Side-chain swaps in a nanobody against a Neobacillus DUF960 protein

The target is a DUF960 domain-containing protein from Neobacillus.

Target sequence: MFEKEKNRFVTRSVDSEVPIEIQVLIWDFIDELKEKRQSEMDYLQVFQLTIQDGVQVIINTQEEPLKEDCIKVTVPKNKMLSTRIWVMDDGNYSTMLFPSDY

Starting nanobody, numbered sequentially along the chain: QVQLVESGGGLVQAGGSLRLSCAASGRTLSTYNMGWFRQAPGKEREFVAAIHRDFDITYYADSVKGRFTISRDNAKNTVYLQMNSLKPEDTAVYYCAALESFLLGRPTESADYWGQGTQVTVSS

A model of the two together, with the target as the first chain:
Amino acid sequence: MFEKEKNRFVTRSVDSEVPIEIQVLIWDFIDELKEKRQSEMDYLQVFQLTIQDGVQVIINTQEEPLKEDCIKVTVPKNKMLSTRIWVMDDGNYSTMLFPSDY
Amino acid sequence: QVQLVESGGGLVQAGGSLRLSCAASGRTLSTYNMGWFRQAPGKEREFVAAIHRDFDITYYADSVKGRFTISRDNAKNTVYLQMNSLKPEDTAVYYCAALESFLLGRPTESADYWGQGTQVTVSS
């Protein structure tokens, strides 16, 4: 589930609106979560992005089983983002999308 | 296969600044996420800062945020830690590390390579 590189896609909207730095961070976070959660990784990963005190905050949640994790990182100021992003695994591919793209 | 050598440690008064360097040999640092850790006497080694291998993305422990800056110079195969507004509680041995994962909150034994450490002592 959520296999690296070859099977990872973003929607056109995400690619145009989400800086590559943020896209990379979300994929890096997915890789960390896979290692931590293993078989408990849910097929839908929700990412709430906020900007707090000049840093990018990314809160991840999944429903089954219910889990939450948070990272706080510094990216270039003009690349910071406040939005909600999903990553979904469909068995073959993983797609990063806005909820409105679903 | 990678040797990491820290330098720039020493004795400094509170409020002062130091710049630590971490030079690598064997392989280029551009293939690794790099980090700084520190260990005070009688305490466990703790995370200080990390820098992403590909992008201008950094991560800091809350205790040093706003005071410390990690950077890298791939041409010199070197990572730096600029430490400003130093406090006595920053006194520790500082270690450079090549990291498996950029997003650290895990035990230090997950680093691929460690340096020997450099002592930083902050007097009041």

Nothing here is measured: all structures and effects on binding are computed predictions.

The first variant swaps E to K at position 100 and L to F at position 104, both in CDR3, and is predicted to bind better than the starting nanobody. Position 100 has no lasting target contact with either residue. F104 grazes the target's E32, where leucine had no stable contact, and the binder's I57 picks up the target's V73. Replacing an acid with a base may suit this acidic surface, but neither swap can be credited alone. This becomes the working design.

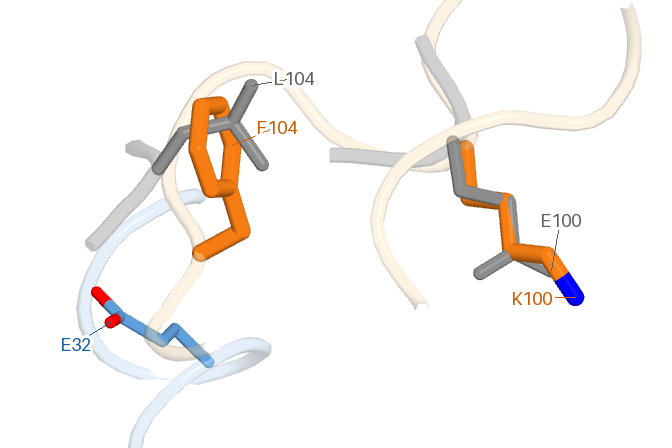
E to K at position 100 and L to F at position 104 near the target's E32, with old side chains gray, new ones orange and target residues blue. The close-ups each come from a single predicted structure, whose polar contacts are dashed; the description keeps to bonds found in a majority of the models.

The variant with D to I at position 56 and Y to E at position 59, both in CDR2, behaves in the model as a severely compromised binder. D56 rests against the target's P76, and Y59 against its K72 and V73, but the variant has no reliable placement. Glutamate might seem a partner for lysine, yet it gives up the ring that covers the valine, a possible cause. Both swaps are dropped.

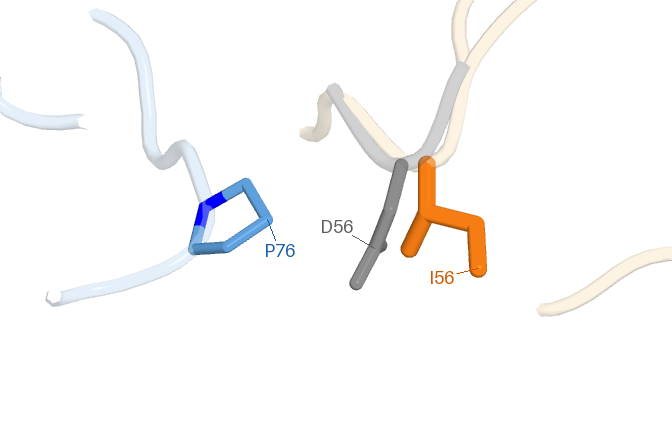
D to I at position 56, beside the target's P76.

If F to M at position 55 and L to P at position 103 are introduced, predicted binding weakens sharply. F55 lies on the target's helical I20, E21 and V24, while L103 meets its D28, F29, E32 and I71. The model cannot settle on an arrangement afterwards. Methionine lacks the flat ring and proline constrains the loop backbone, so either could be responsible, and neither is kept.

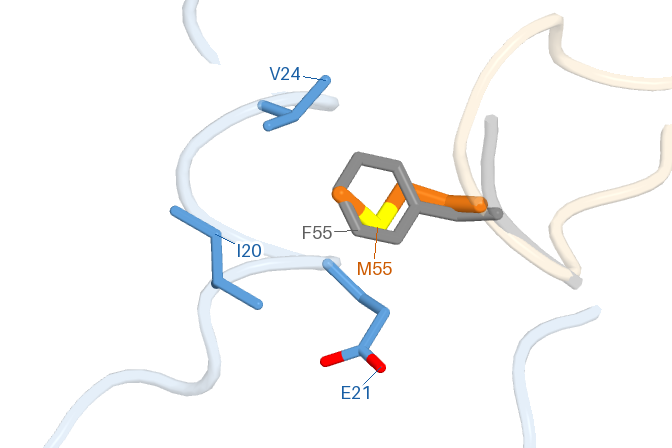
F to M at position 55, against the target's I20, E21 and V24.

Swapping T to L at position 58 and L to K at position 103 is predicted to reduce affinity greatly relative to the working design. T58 forms a main-chain hydrogen bond with the target's strand residue T74, and no trustworthy complex shows whether leucine preserves it. Although the target's D28 and E32 might attract K103, its charge would also sit near the nonpolar F29 and I71, probably at a cost. The working design stands.

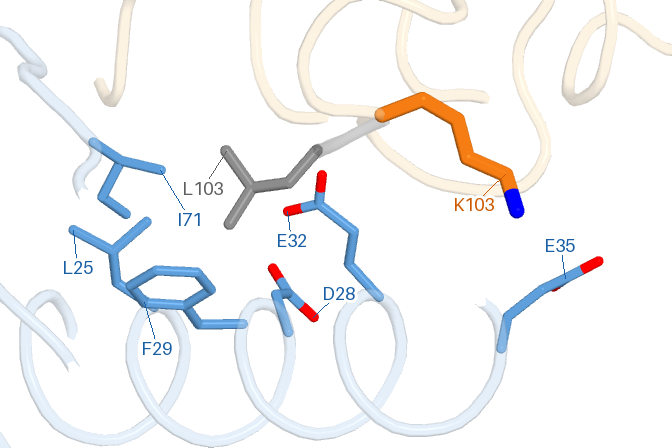
L to K at position 103, overlaid on the earlier pose with the target's L25, D28, F29, E32, E35 and I71.

For D to L at position 56 with T to I at position 58, the prediction is much poorer binding. The original residues touch the target's P76 and hydrogen-bond to its T74, whereas the variant's position is uncertain. Isoleucine keeps threonine's branching but loses its hydroxyl, and leucine removes a charge. These polar groups may help shape CDR2, though the contacts do not establish that. The variant is set aside.

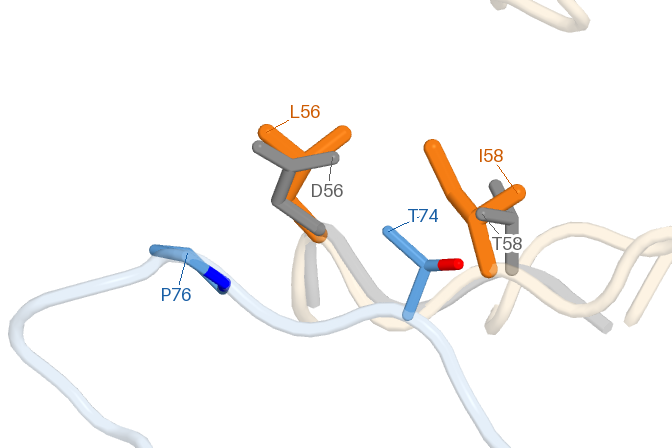
D to L at position 56 and T to I at position 58, near the target's T74 and P76.

The variant carrying L to T at position 103 and F to L at position 104 emerges as a far weaker predicted binder. It has no dependable binding mode. Threonine is shorter and more polar than leucine and may cover the target's F29 and I71 poorly, while the second swap removes the ring that brushes its E32. Neither goes forward.

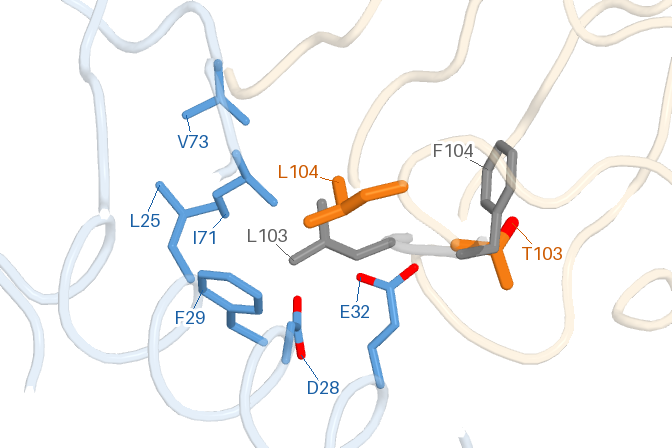
L to T at position 103 and F to L at position 104, with the target's L25, D28, F29, E32, I71 and V73.

With F to I at position 55 and I to E at position 57, binding is expected to fall steeply. I57 sits against the target's E21, V73 and V75, so glutamate would bring a charge next to valines and another acid. Isoleucine at 55 also offers the target's I20 and V24 a smaller surface than the ring does. Both explanations are inferences, since the variant cannot be placed with confidence, and it is discarded.

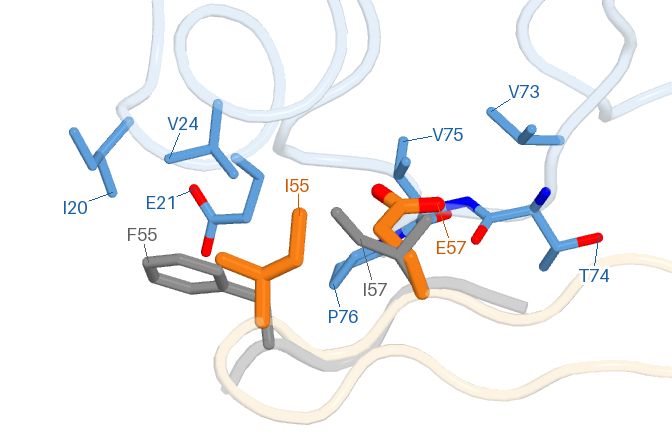
F to I at position 55 and I to E at position 57, overlaid on the earlier pose near the target's I20, E21, V24, V73 and V75.

Compared with the working design, T to V at position 58 with L to F at position 103 is predicted to lower affinity substantially. Here the contacts survive. V58 retains the backbone bond to the target's T74 and also packs against it, and F103 keeps leucine's partners while adding the target's L25. These contacts do not explain the loss, and they show that touching more of the target need not make a better design. The swaps are not retained.

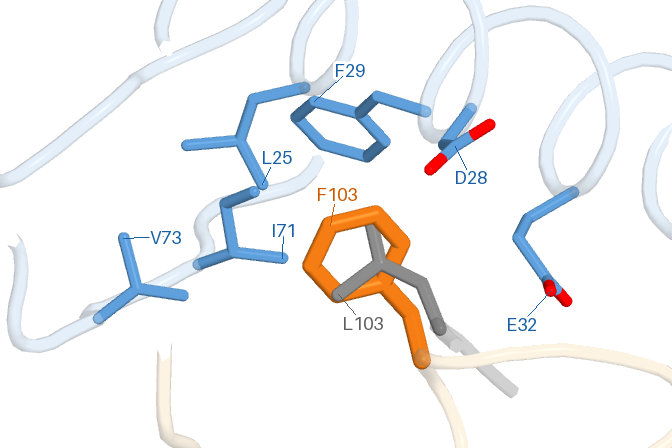
L to F at position 103, among the target's L25, D28, F29, E32, I71 and V73.

The result for Y to F at position 59 with L to Y at position 103 is much weaker predicted binding. No convincing complex forms. The first swap only removes a hydroxyl from the ring lying on the target's K72 and V73. The second brings a bulky ring to its F29 and I71, and the previous variant hints that this site may be poorly shaped for one. The working design is unchanged.

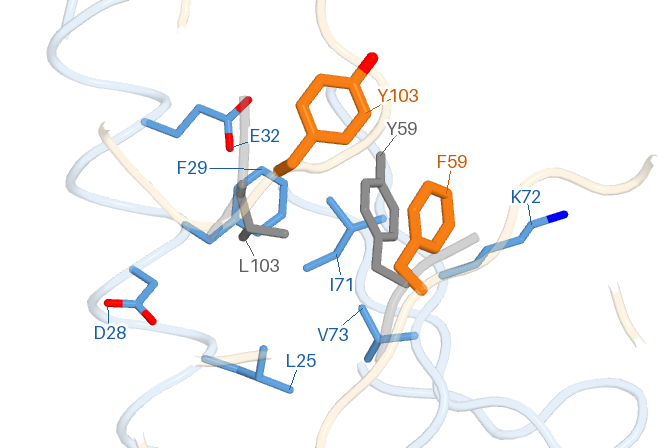
Y to F at position 59 and L to Y at position 103, with the target's L25, D28, F29, E32, I71, K72 and V73.

The variant with D to Q at position 56 and I to E at position 57 is modelled as a badly impaired binder. Its orientation is unresolved, leaving the former contacts with the target's P76, E21, V73 and V75 unconfirmed. Glutamate at 57 has now fared poorly with different partners, which suggests that this spot needs a nonpolar residue, although glutamine may contribute. Both swaps are abandoned.

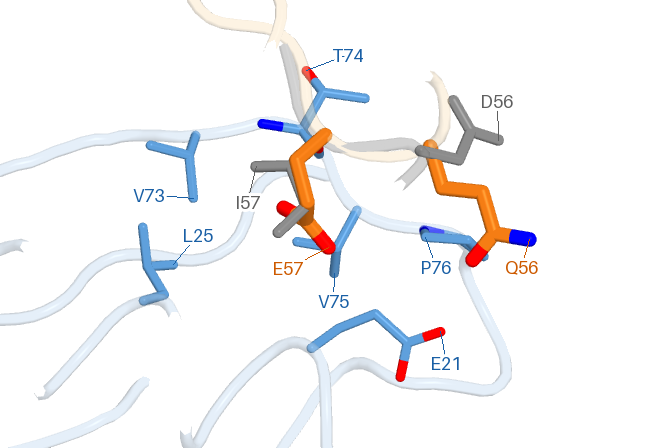
D to Q at position 56 and I to E at position 57, overlaid on the earlier pose near the target's E21, V73, V75 and P76.

If F to G at position 55 and F to Y at position 104 are made together, computed binding drops markedly. The model finds no secure fit. Glycine removes the whole side chain covering the target's I20, E21 and V24 and loosens the loop. That seems a likelier cause than adding a hydroxyl near the target's E32, but the effects cannot be separated. Neither swap is adopted.

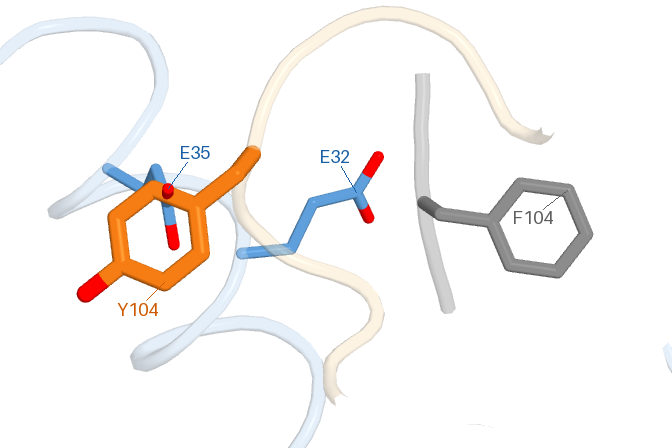
F to Y at position 104, overlaid on the earlier pose beside the target's E32 and E35.

Swapping I to F at position 57 and F to L at position 104 is predicted to cost a great deal of affinity. Again the placement is unreliable. Phenylalanine keeps position 57 nonpolar but may fit badly among the target's E21, V73 and V75. Leucine at 104, which undoes the ring near the target's E32, also appeared in an earlier weak variant and may share the blame. The working design stays.

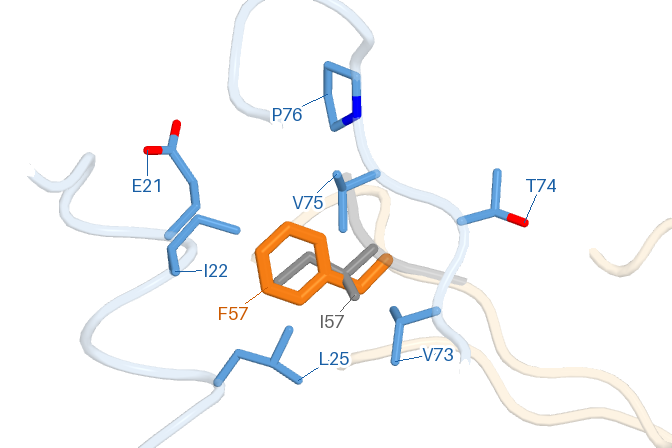
I to F at position 57, near the target's E21, I22, L25, V73, T74, V75 and P76.

For P to S at position 107 with D to A at position 112, both in CDR3, the prediction is better binding. Neither position holds a persistent target contact before or after. Elsewhere, the binder's S101 now packs against the target's E32, and the backbones of F102 and L103 hydrogen-bond to that residue, while D56 leaves the target's P76. Removing a proline may let the loop settle differently, and removing an acid may lessen repulsion. The pair is carried forward in the new working design.

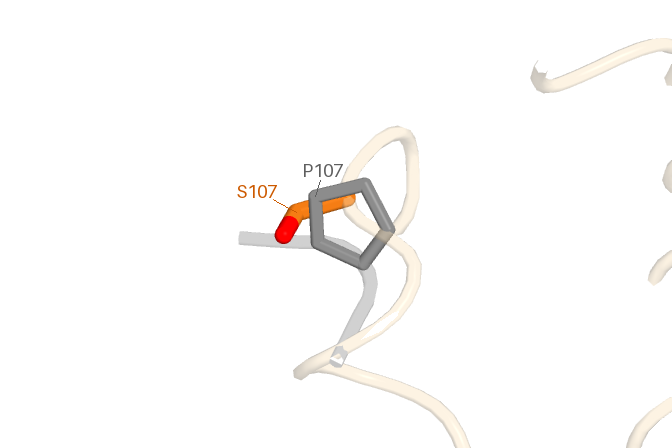
P to S at position 107, with no target residue near enough to draw.

The variant with R to D at position 53 and F to R at position 102 behaves as a much poorer binder in the prediction. R53 in CDR2 has no regular target contact, while F102 lies on the target's L25 and bonds through its backbone to E32. The variant has no well-defined pose. Arginine is probably a poor partner for leucine, and aspartate adds negative charge near an acidic helix. Both are dropped.

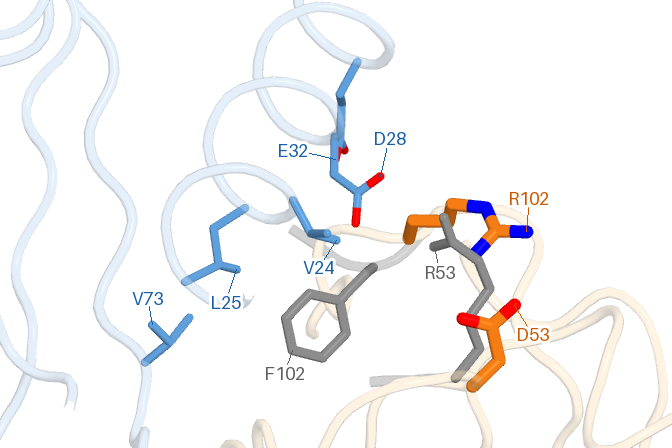
R to D at position 53 and F to R at position 102, with the target's V24, L25, D28, E32 and V73.

If F to N at position 55 and L to Y at position 103 are introduced, binding is expected to weaken considerably. The complex is too uncertain to yield new contacts. Asparagine offers a small polar group to the target's I20 and V24, and tyrosine again brings a ring to leucine's site, which now includes the target's L25. Either mismatch could explain the result, and the working design is kept.

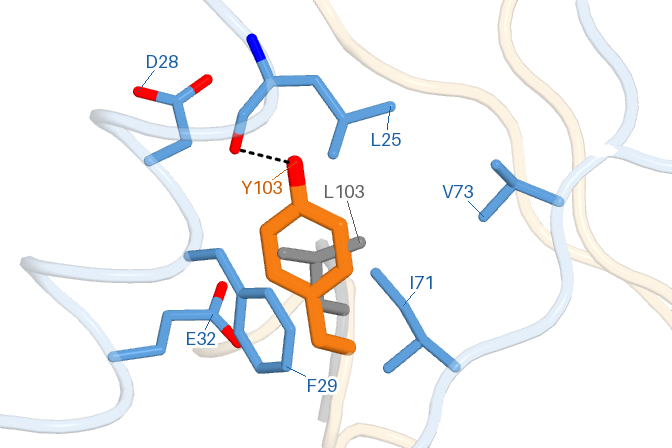
L to Y at position 103, among the target's L25, D28, F29, E32, I71 and V73.

Relative to the working design, S to R at position 101 with L to I at position 103 is predicted to enhance affinity greatly. R101 keeps serine's packing on the target's E32 and reaches its E35 to form a salt bridge. I103 preserves leucine's contacts with the target's L25, D28, F29, E32 and I71, including the backbone bond to E32. The binder's Y59 gains the target's I71, while F104 loses a contact with its F29. The salt bridge is a plausible source of the gain, though isoleucine may also fit better. Both swaps are kept.

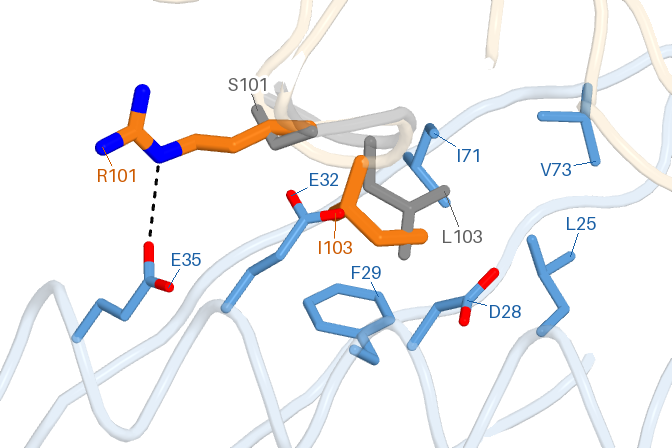
S to R at position 101 and L to I at position 103, with the target's L25, D28, F29, E32, E35, I71 and V73.

This last variant is the best overall, with a confidently modelled interface and far better predicted binding than the start. It carries K100, R101, I103, F104, S107 and A112, all in CDR3.

Final sequence: QVQLVESGGGLVQAGGSLRLSCAASGRTLSTYNMGWFRQAPGKEREFVAAIHRDFDITYYADSVKGRFTISRDNAKNTVYLQMNSLKPEDTAVYYCAALKRFIFGRSTESAAYWGQGTQVTVSS

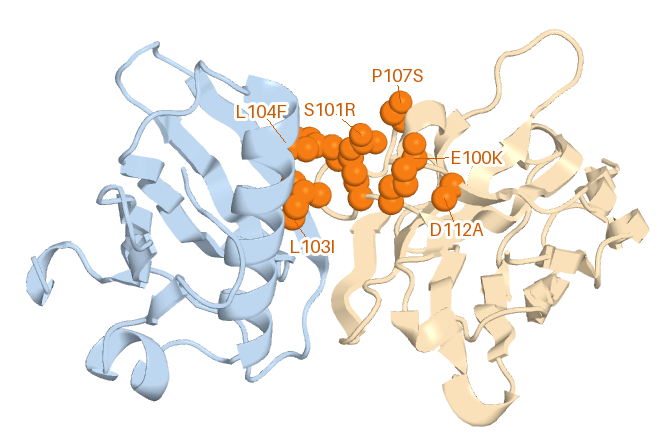
The final complex, with the target pale blue, the binder pale orange and the changed side chains as orange spheres.

The predictions favor a binder that covers the nonpolar residues of this target's helix and strand while pairing with the surrounding acids. In CDR2, that means the F55 ring on the target's I20, E21 and V24, a branched nonpolar I57 by its V73 and V75, and the Y59 ring on its I71 and V73. T58 supplies the backbone bond to the target's T74, while H52 hydrogen-bonds to its D28 and R53 forms a salt bridge with the same acid.

In CDR3, they favor a long, positive R101 for the target's E35, an aromatic F102 on its L25 and V73, and isoleucine or leucine at 103 against its F29 and I71. F104 finally rests on the target's E32, L33, K36 and D69, and the backbone from 102 to 104 hydrogen-bonds to E32, an arrangement that residues away from the interface may help support.

The predictions disfavor losing the ring at 55 or 102, acids at 53, 57 or 59, a ring at 57, nonpolar replacements at 56 or 58, and aromatic, polar, charged or proline residues at 103. Because all swaps came in pairs, these remain inferences about the individual positions.